Scientist: How does a minibinder cover a surface where aromatic and aliphatic side chains sit among positive charges and exposed backbone? That is the problem at this site on a Vibrio DNAase.

The target sequence is: MIEIKTSDKSSCEALKKAFWACPDDHQIMIGEIAAGRVSIYRVFDTSHDVLIAGEVVGDAYFIWGAAGRGLVPALIEFKKYVRGAGLEKMTGITYFPAVARLCKKIGEIEKGTVSHITVGVD

The starting binder is: MDYTIKEEKFPELGKKAYEVRDKDGGIFFVILDDGDDYIVYSDNHKGLFTREFLEEVLSKVGLKLQ

A model of the two together, with the target as the first chain:
């Protein structure tokens, strides 16, 4: 189940922990929400309850941050939503290789200074 | 239940991670620990991720459920 939480201040604050490696990005995200470029979704079912913040960039939904229970099943559900919006993929970055390894079950990982995660919606 | 905990340190960030896997190598969850607080990223692997399981692992690594 997916709820729009873009205007919900408590959801935005709950996402702050997703920016531990880059805390200035949470402040930037607040401005991008106000500008209408970043959205927040709650993705939830019995197996998960995750807040996802991101924006459309080209043919992808770029995830700024995610926080909550059951990230992998939440991303599996959310990729169907992104596909339904006519996009080709979800993308994101993480500073933590362990988080990238967790996401490898559903996506491709490109290592560098940070890990780049790409989840095709098919 | 059989699981392993692997610690990974990131000195330049002042952070560390605990990667929690089942016996088949599947990741249950990752705990990011910055010394003051922690974050959990999880897979609901086979429905085995529970509050009680998380609390057990946090205790083993010296953290408390928030």
């Amino acid at each position: 189940m997916i709820e729009i939480k873009t205007s919900d201040k408590s959801s935005c604050e709950a996402l702050k922990k997703a920016f531990w490696a880059c805390p200035d990005d949470h402040q930037i995200m607040i401005g991008e929400i106000a500008a209408g470029r970043v959205s927040i979704y709650r993705v939830f079912d019995t197996s998960h309850d995750v807040l996802i913040a991101g924006e459309v960039v080209g043919d992808a939904y770029f995830i700024w941050g995610a926080a909550g229970r059951g990230l992998v099943p939440a991303l599996i559900e959310f990729k169907k939503y992104v596909r339904g919006a006519g996009l080709e993929k979800m993308t994101g970055i993480t500073y933590f290789p362990a988080v990238a390894r967790l996401c490898k079950k559903i996506g491709e990982i490109e290592k560098g200074t940070v890990s780049h995660i790409t989840v095709g919606v098919d | 239940m059989d699981y392993t905990i692997k610690e990974e340190k990131f000195p330049e960030l002042g952070k560390k991670a605990y990667e929690v896997r089942d016996k088949d190598g599947g990741i249950f969850f990752v705990i990011l620990d910055d010394g003051d607080d922690y974050i959990v990223y999880s897979d609901n692997h086979k429905g085995l991720f529970t509050r009680e399981f998380l609390e057990e692992v946090l205790s083993k690594v010296g953290l408390k459920l928030q």

Colleague: Every structure and binding outcome here is a computed prediction, not a measurement. Each variant is compared with the parent sequence, meaning the best binder so far.

Scientist: Is binding gained or reduced with p.Lys15Ile?

Colleague: Gained, by a large predicted margin, so this becomes the parent sequence. Both side chains, on the binder's second strand, lie against the target's Trp20 and Phe96. Branched, uncharged isoleucine probably suits those rings better. Binder Leu13 also picks up target Ala21.

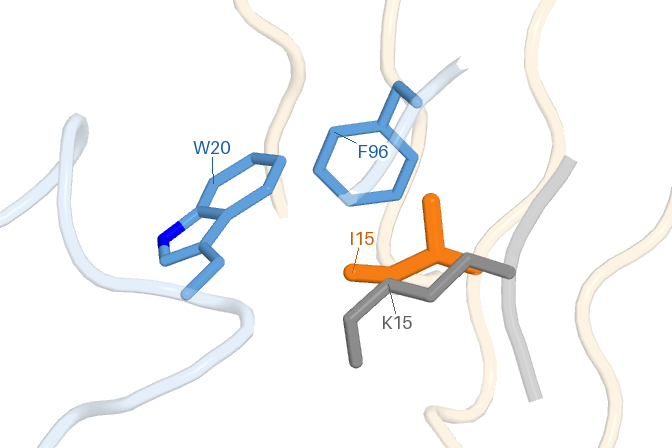
The p.Lys15Ile site, with the old side chain gray, the new one orange, and target Trp20 and Phe96 blue. Only one of the repeated predictions is pictured each time, with dashes for its possible hydrogen bonds; the description keeps to bonds found in a majority of the models.

Scientist: I need a binder at least as good as the parent sequence. Does p.Asp33Ala clear that bar?

Colleague: No, it is predicted to fall far short. This third-strand aspartate only grazes target Trp20, and the variant cannot be placed reliably, so contacts don't explain the loss.

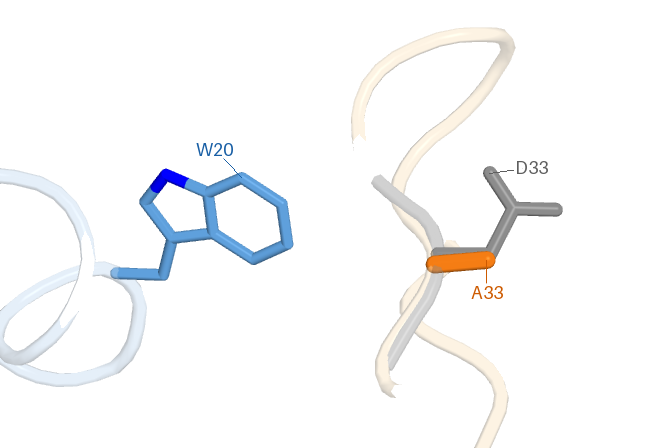
The p.Asp33Ala variant laid onto the parent's pose, near target Trp20.

Scientist: True or false: p.Ser42Asp would boost affinity.

Colleague: True, predicted affinity rises sharply, and the mutation is kept. Either fourth-strand residue hydrogen-bonds to the target's Gly70 backbone and pairs, backbone to backbone, with its Leu71 and Val72. A carboxylate may accept a hydrogen bond more strongly, but the unchanged contacts leave the cause open.

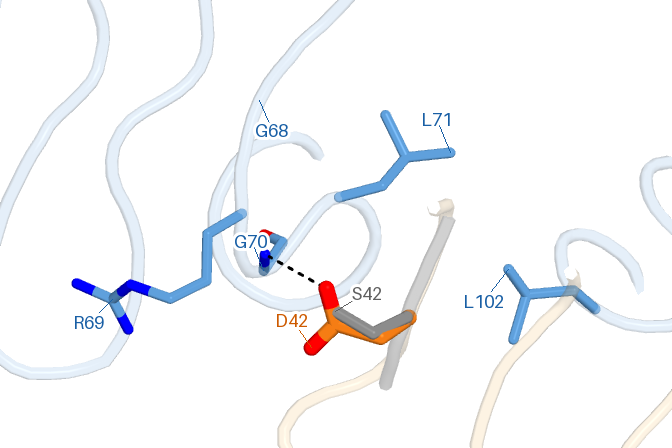
The p.Ser42Asp site beside target Arg69, Gly70 and Leu71.

Scientist: Is p.Phe28Leu worse at binding than the parent sequence?

Colleague: No, they're predicted to be comparable, so Phe28 stays. Neither residue at this third-strand position touches the target steadily. Binder Val40 and Asp42 now reach target Arg69, the latter through a salt bridge, without evident benefit.

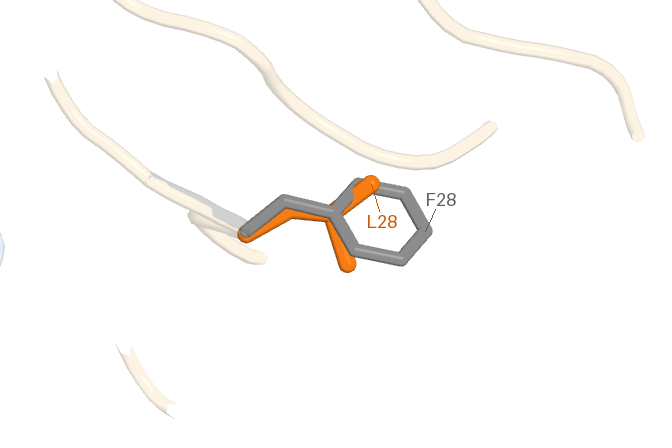
The p.Phe28Leu site, with no target residue close enough to draw.

Scientist: Can you tell me how binding shifts, if at all, with p.Ile39Gln?

Colleague: It shifts downward in the prediction. Binder Ile39, on strand four, rests against target Lys17, Trp20 and Ala67. Glutamine adds a hydrogen bond to that lysine's backbone but loses the alanine, suggesting that nonpolar fit matters more here. Ile39 stays.

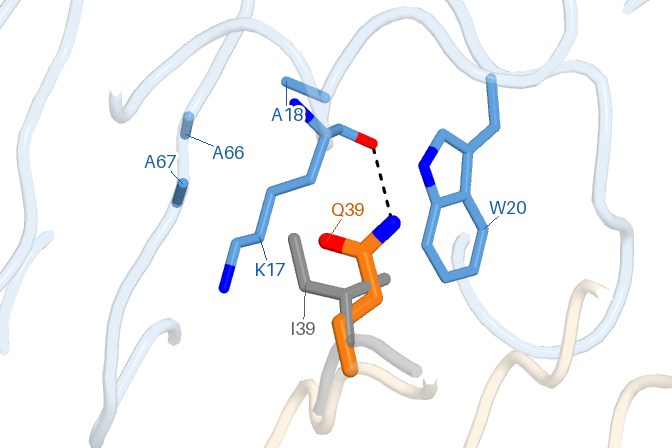
The p.Ile39Gln site among target Lys17, Trp20 and Ala67.

Scientist: Explain whether p.Glu8Leu with p.Tyr41Leu gains or loses affinity.

Colleague: The pair loses a great deal of predicted affinity and is dropped. On strand one, Glu8's salt bridge to target Arg101 disappears. On strand four, Leu41 still meets target Val99, but lacks tyrosine's contact with target Leu71 and hydrogen bond to the target's Ala66 backbone. Either mutation could be responsible.

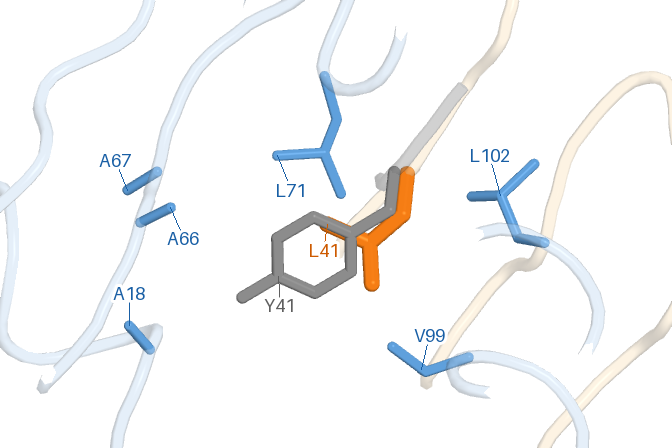
The p.Tyr41Leu site among target Ala66, Leu71 and Val99.

Scientist: Is binding gained or reduced with p.Asp34Lys plus p.His45Thr?

Colleague: Gained, as modelled, and both carry forward. In a binder loop, histidine only brushes target Lys105, whereas threonine settles against target Val72 and Pro73. On strand three, Lys34 lies against target Trp20, as aspartate does. The new loop packing may help, but neither mutation is tested alone.

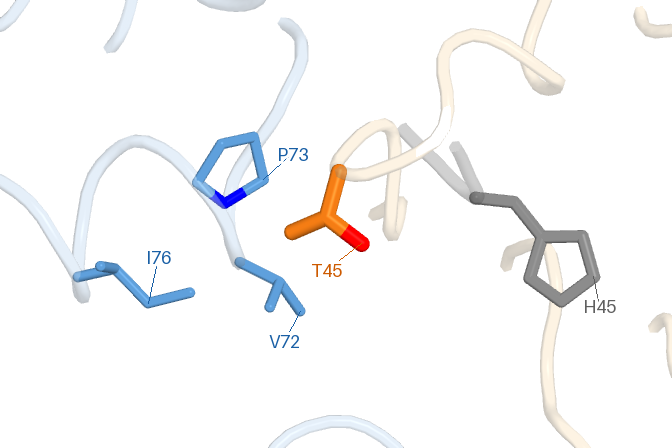
The p.His45Thr site near target Val72 and Pro73, with the old binder laid onto the new pose.

Scientist: Does p.Asp43Gln at least match the parent sequence?

Colleague: No, its computed binding falls far short. Glutamine still touches target Val72 and Lys105 from strand four, but cannot make aspartate's salt bridge to that lysine. Binder Ile27 also loses its backbone hydrogen bond to it. The negative charge seems important.

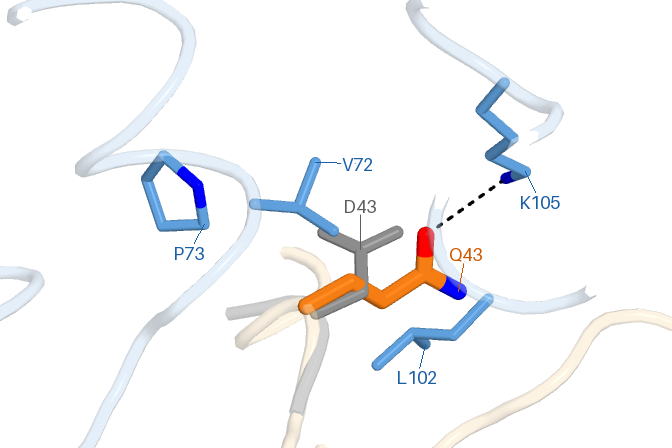
The p.Asp43Gln site beside target Val72 and Lys105.

Scientist: True or false: p.Asp33Ala would boost affinity in the present parent sequence.

Colleague: True, predicted affinity goes up, and it is kept. Alanine hardly touches target Trp20, but binder Asp37 and Gln66 gain contacts with target Lys17, and binder Tyr41 with target Ala66, suggesting an indirect benefit. The same mutation fares badly before positions 34, 42 and 45 change, so its effect depends on context.

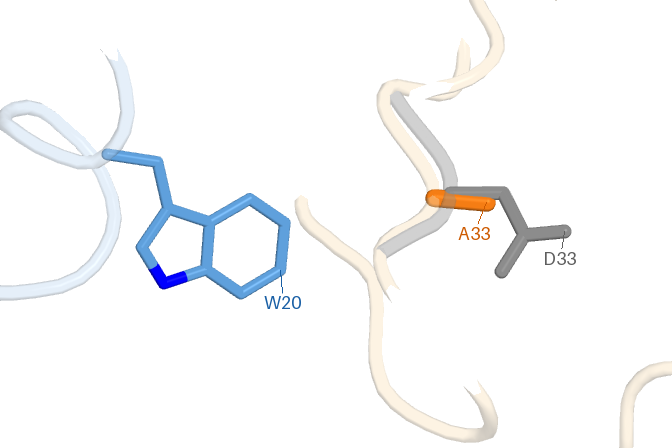
The p.Asp33Ala site near target Trp20.

Scientist: Is p.Asp42Leu worse at binding than the parent sequence?

Colleague: Yes, far worse by prediction. Leucine touches target Gly70 but has no polar side chain to hydrogen-bond there, and backbone pairing with target Val72 goes too. Packing apparently cannot replace those bonds.

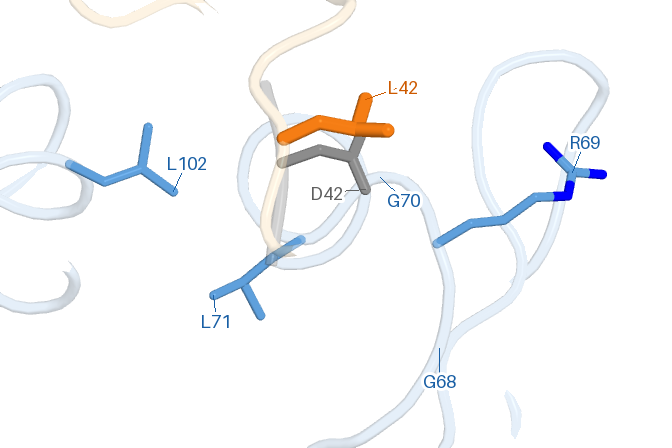
The p.Asp42Leu site beside target Gly70 and Leu71.

Scientist: How does binding shift, if at all, with p.Ile39Leu?

Colleague: It doesn't shift appreciably in the model, so Ile39 stays. Leucine retains target Lys17 while losing target Trp20 and Ala67. Given glutamine's result, hydrophobic character may count for more than the exact contacts.

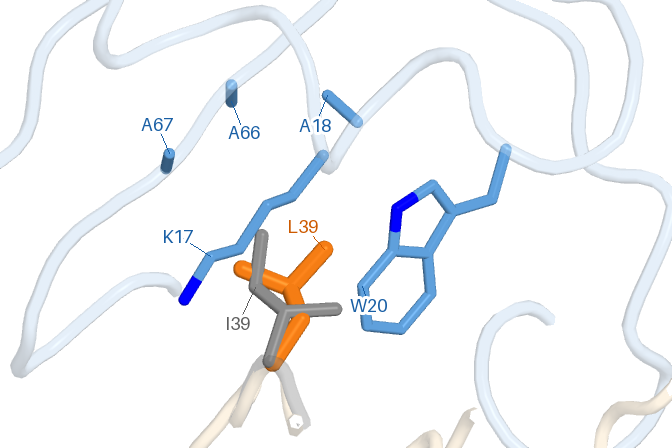
The p.Ile39Leu site among target Lys17, Trp20 and Ala67.

Scientist: Explain whether p.Asp42Pro gains or loses affinity.

Colleague: It loses predicted affinity heavily. The hydrogen bonds to target Gly70, Leu71 and Val72 all vanish. Proline has no backbone NH and constrains the chain, which probably disrupts the pairing.

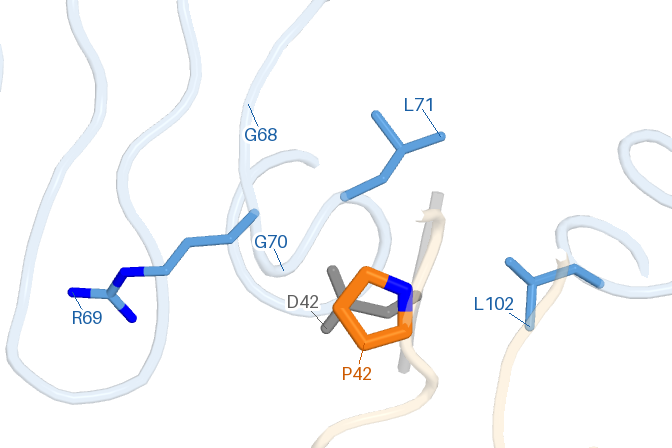
The p.Asp42Pro site beside target Gly70 and Leu71.

Scientist: Is binding gained or reduced with p.Asp43Ser?

Colleague: Reduced, the prediction says. Like glutamine, serine remains against target Val72 and Lys105 without the salt bridge. Two neutral residues of different sizes both do worse, which points to charge.

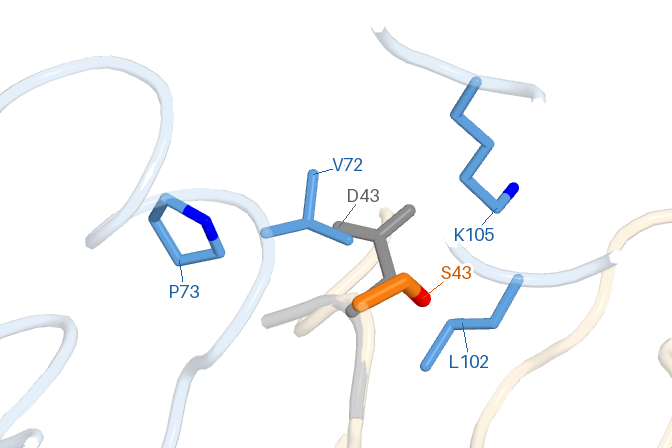
The p.Asp43Ser site beside target Val72 and Lys105.

Scientist: My bar is still the parent sequence. Does p.Asp37Asn with p.Asp43Ser clear it?

Colleague: No, it is expected to fall far short. Besides the bridge to target Lys105, strand four loses Asp37's bridge to target Lys17, leaving Asn37 against target Trp20 alone. The drop is larger than with Ser43 by itself, suggesting that Asp37 contributes too.

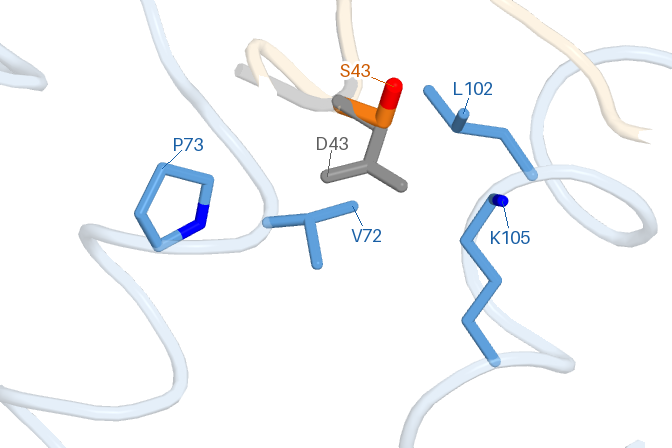
The p.Asp43Ser site in the double variant, beside target Val72 and Lys105.

Scientist: True or false: p.Leu13Val would boost affinity.

Colleague: False; predicted affinity stays about level, and Leu13 remains. This loop leucine lies against target Ala21 and Phe96, while the shorter valine merely skims the alanine. That packing seems dispensable.

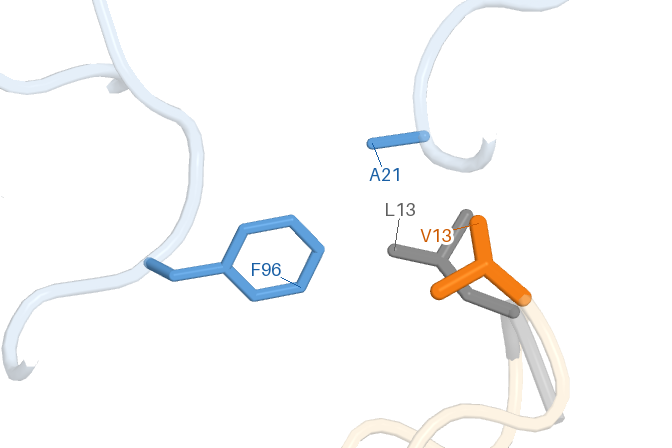
The p.Leu13Val site near target Ala21 and Phe96.

Scientist: Is p.Glu19Ser with p.Asp43Lys worse at binding than the parent sequence?

Colleague: Yes, predicted to be much worse, with no trustworthy bound arrangement. In the parent, second-strand Glu19 forms a salt bridge with target Arg101, and Asp43 with target Lys105. Both acids go, and Lys43 might repel the target lysine, but the effects cannot be separated.

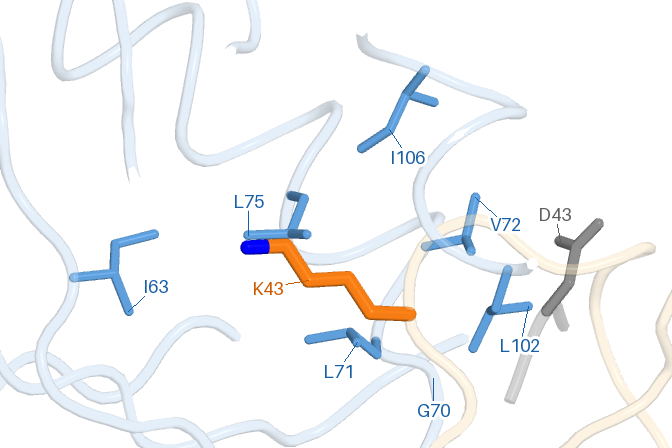
The p.Asp43Lys site, with the variant laid onto the parent's pose, near target Leu71, Val72 and Leu102.

Scientist: Can you tell me how binding shifts, if at all, with p.Asp42Glu?

Colleague: Modelled binding shifts steeply downward. Glutamate keeps the charge and hydrogen bonds and even touches target Arg69, yet binder Asp37, Tyr41 and Asn44 lose contacts with target Lys17, Ala66 and Ser47, respectively. Its extra methylene may nudge the binder out of position.

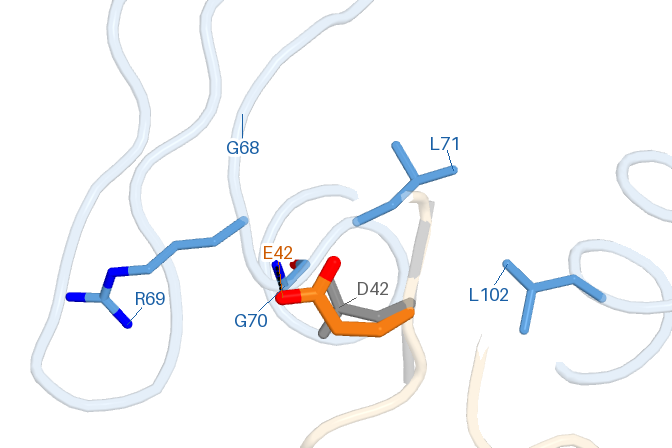
The p.Asp42Glu site beside target Arg69, Gly70 and Leu71.

Scientist: Explain whether p.Tyr41Gln gains or loses affinity.

Colleague: It loses predicted affinity. Glutamine keeps target Leu71 but gives up target Val99 and Ala66, including the hydrogen bond. Tyrosine probably fits because its ring covers nonpolar surface while its hydroxyl reaches the backbone.

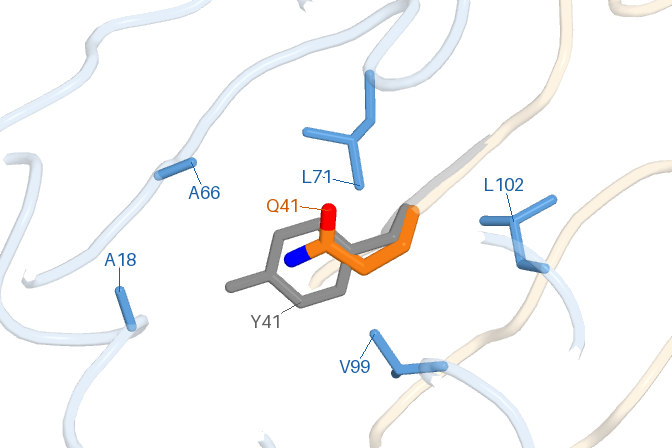
The p.Tyr41Gln site among target Ala66, Leu71 and Val99.

Scientist: Which design is best overall?

Colleague: The one carrying p.Lys15Ile, p.Asp33Ala, p.Asp34Lys, p.Ser42Asp and p.His45Thr. It is predicted to bind far better than the start, with a confidently modelled interface.

Its sequence is: MDYTIKEEKFPELGIKAYEVRDKDGGIFFVILAKGDDYIVYDDNTKGLFTREFLEEVLSKVGLKLQ

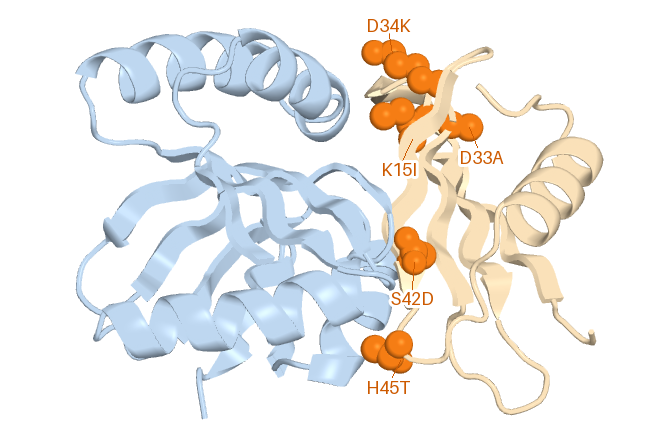
The whole final complex, target pale blue and binder pale orange, with side chains that differ from the start as orange spheres.

Scientist: So what does this target want from a binder?

Colleague: The predictions favor an interface built around the binder's fourth strand. Position 42 needs a short hydrogen-bonding side chain against the target backbone, with aspartate well ahead of serine, leucine, proline and glutamate. Asp43, and probably Asp37, supply negative charges for target Lys105 and Lys17. Tyr41 combines packing with a hydrogen bond, and position 39 takes isoleucine or leucine.

Elsewhere, they favor hydrophobic Ile15 against target Trp20 and Phe96, Lys34 and Thr45 as a pair, and Ala33 only in the later background. Binder positions 13 and 28 tolerate the smaller hydrophobic residues tried. The changes they argue against are neutralizing the acids that face target lysines, putting glutamine at 39 or 41, and disturbing the backbone pairing at 42.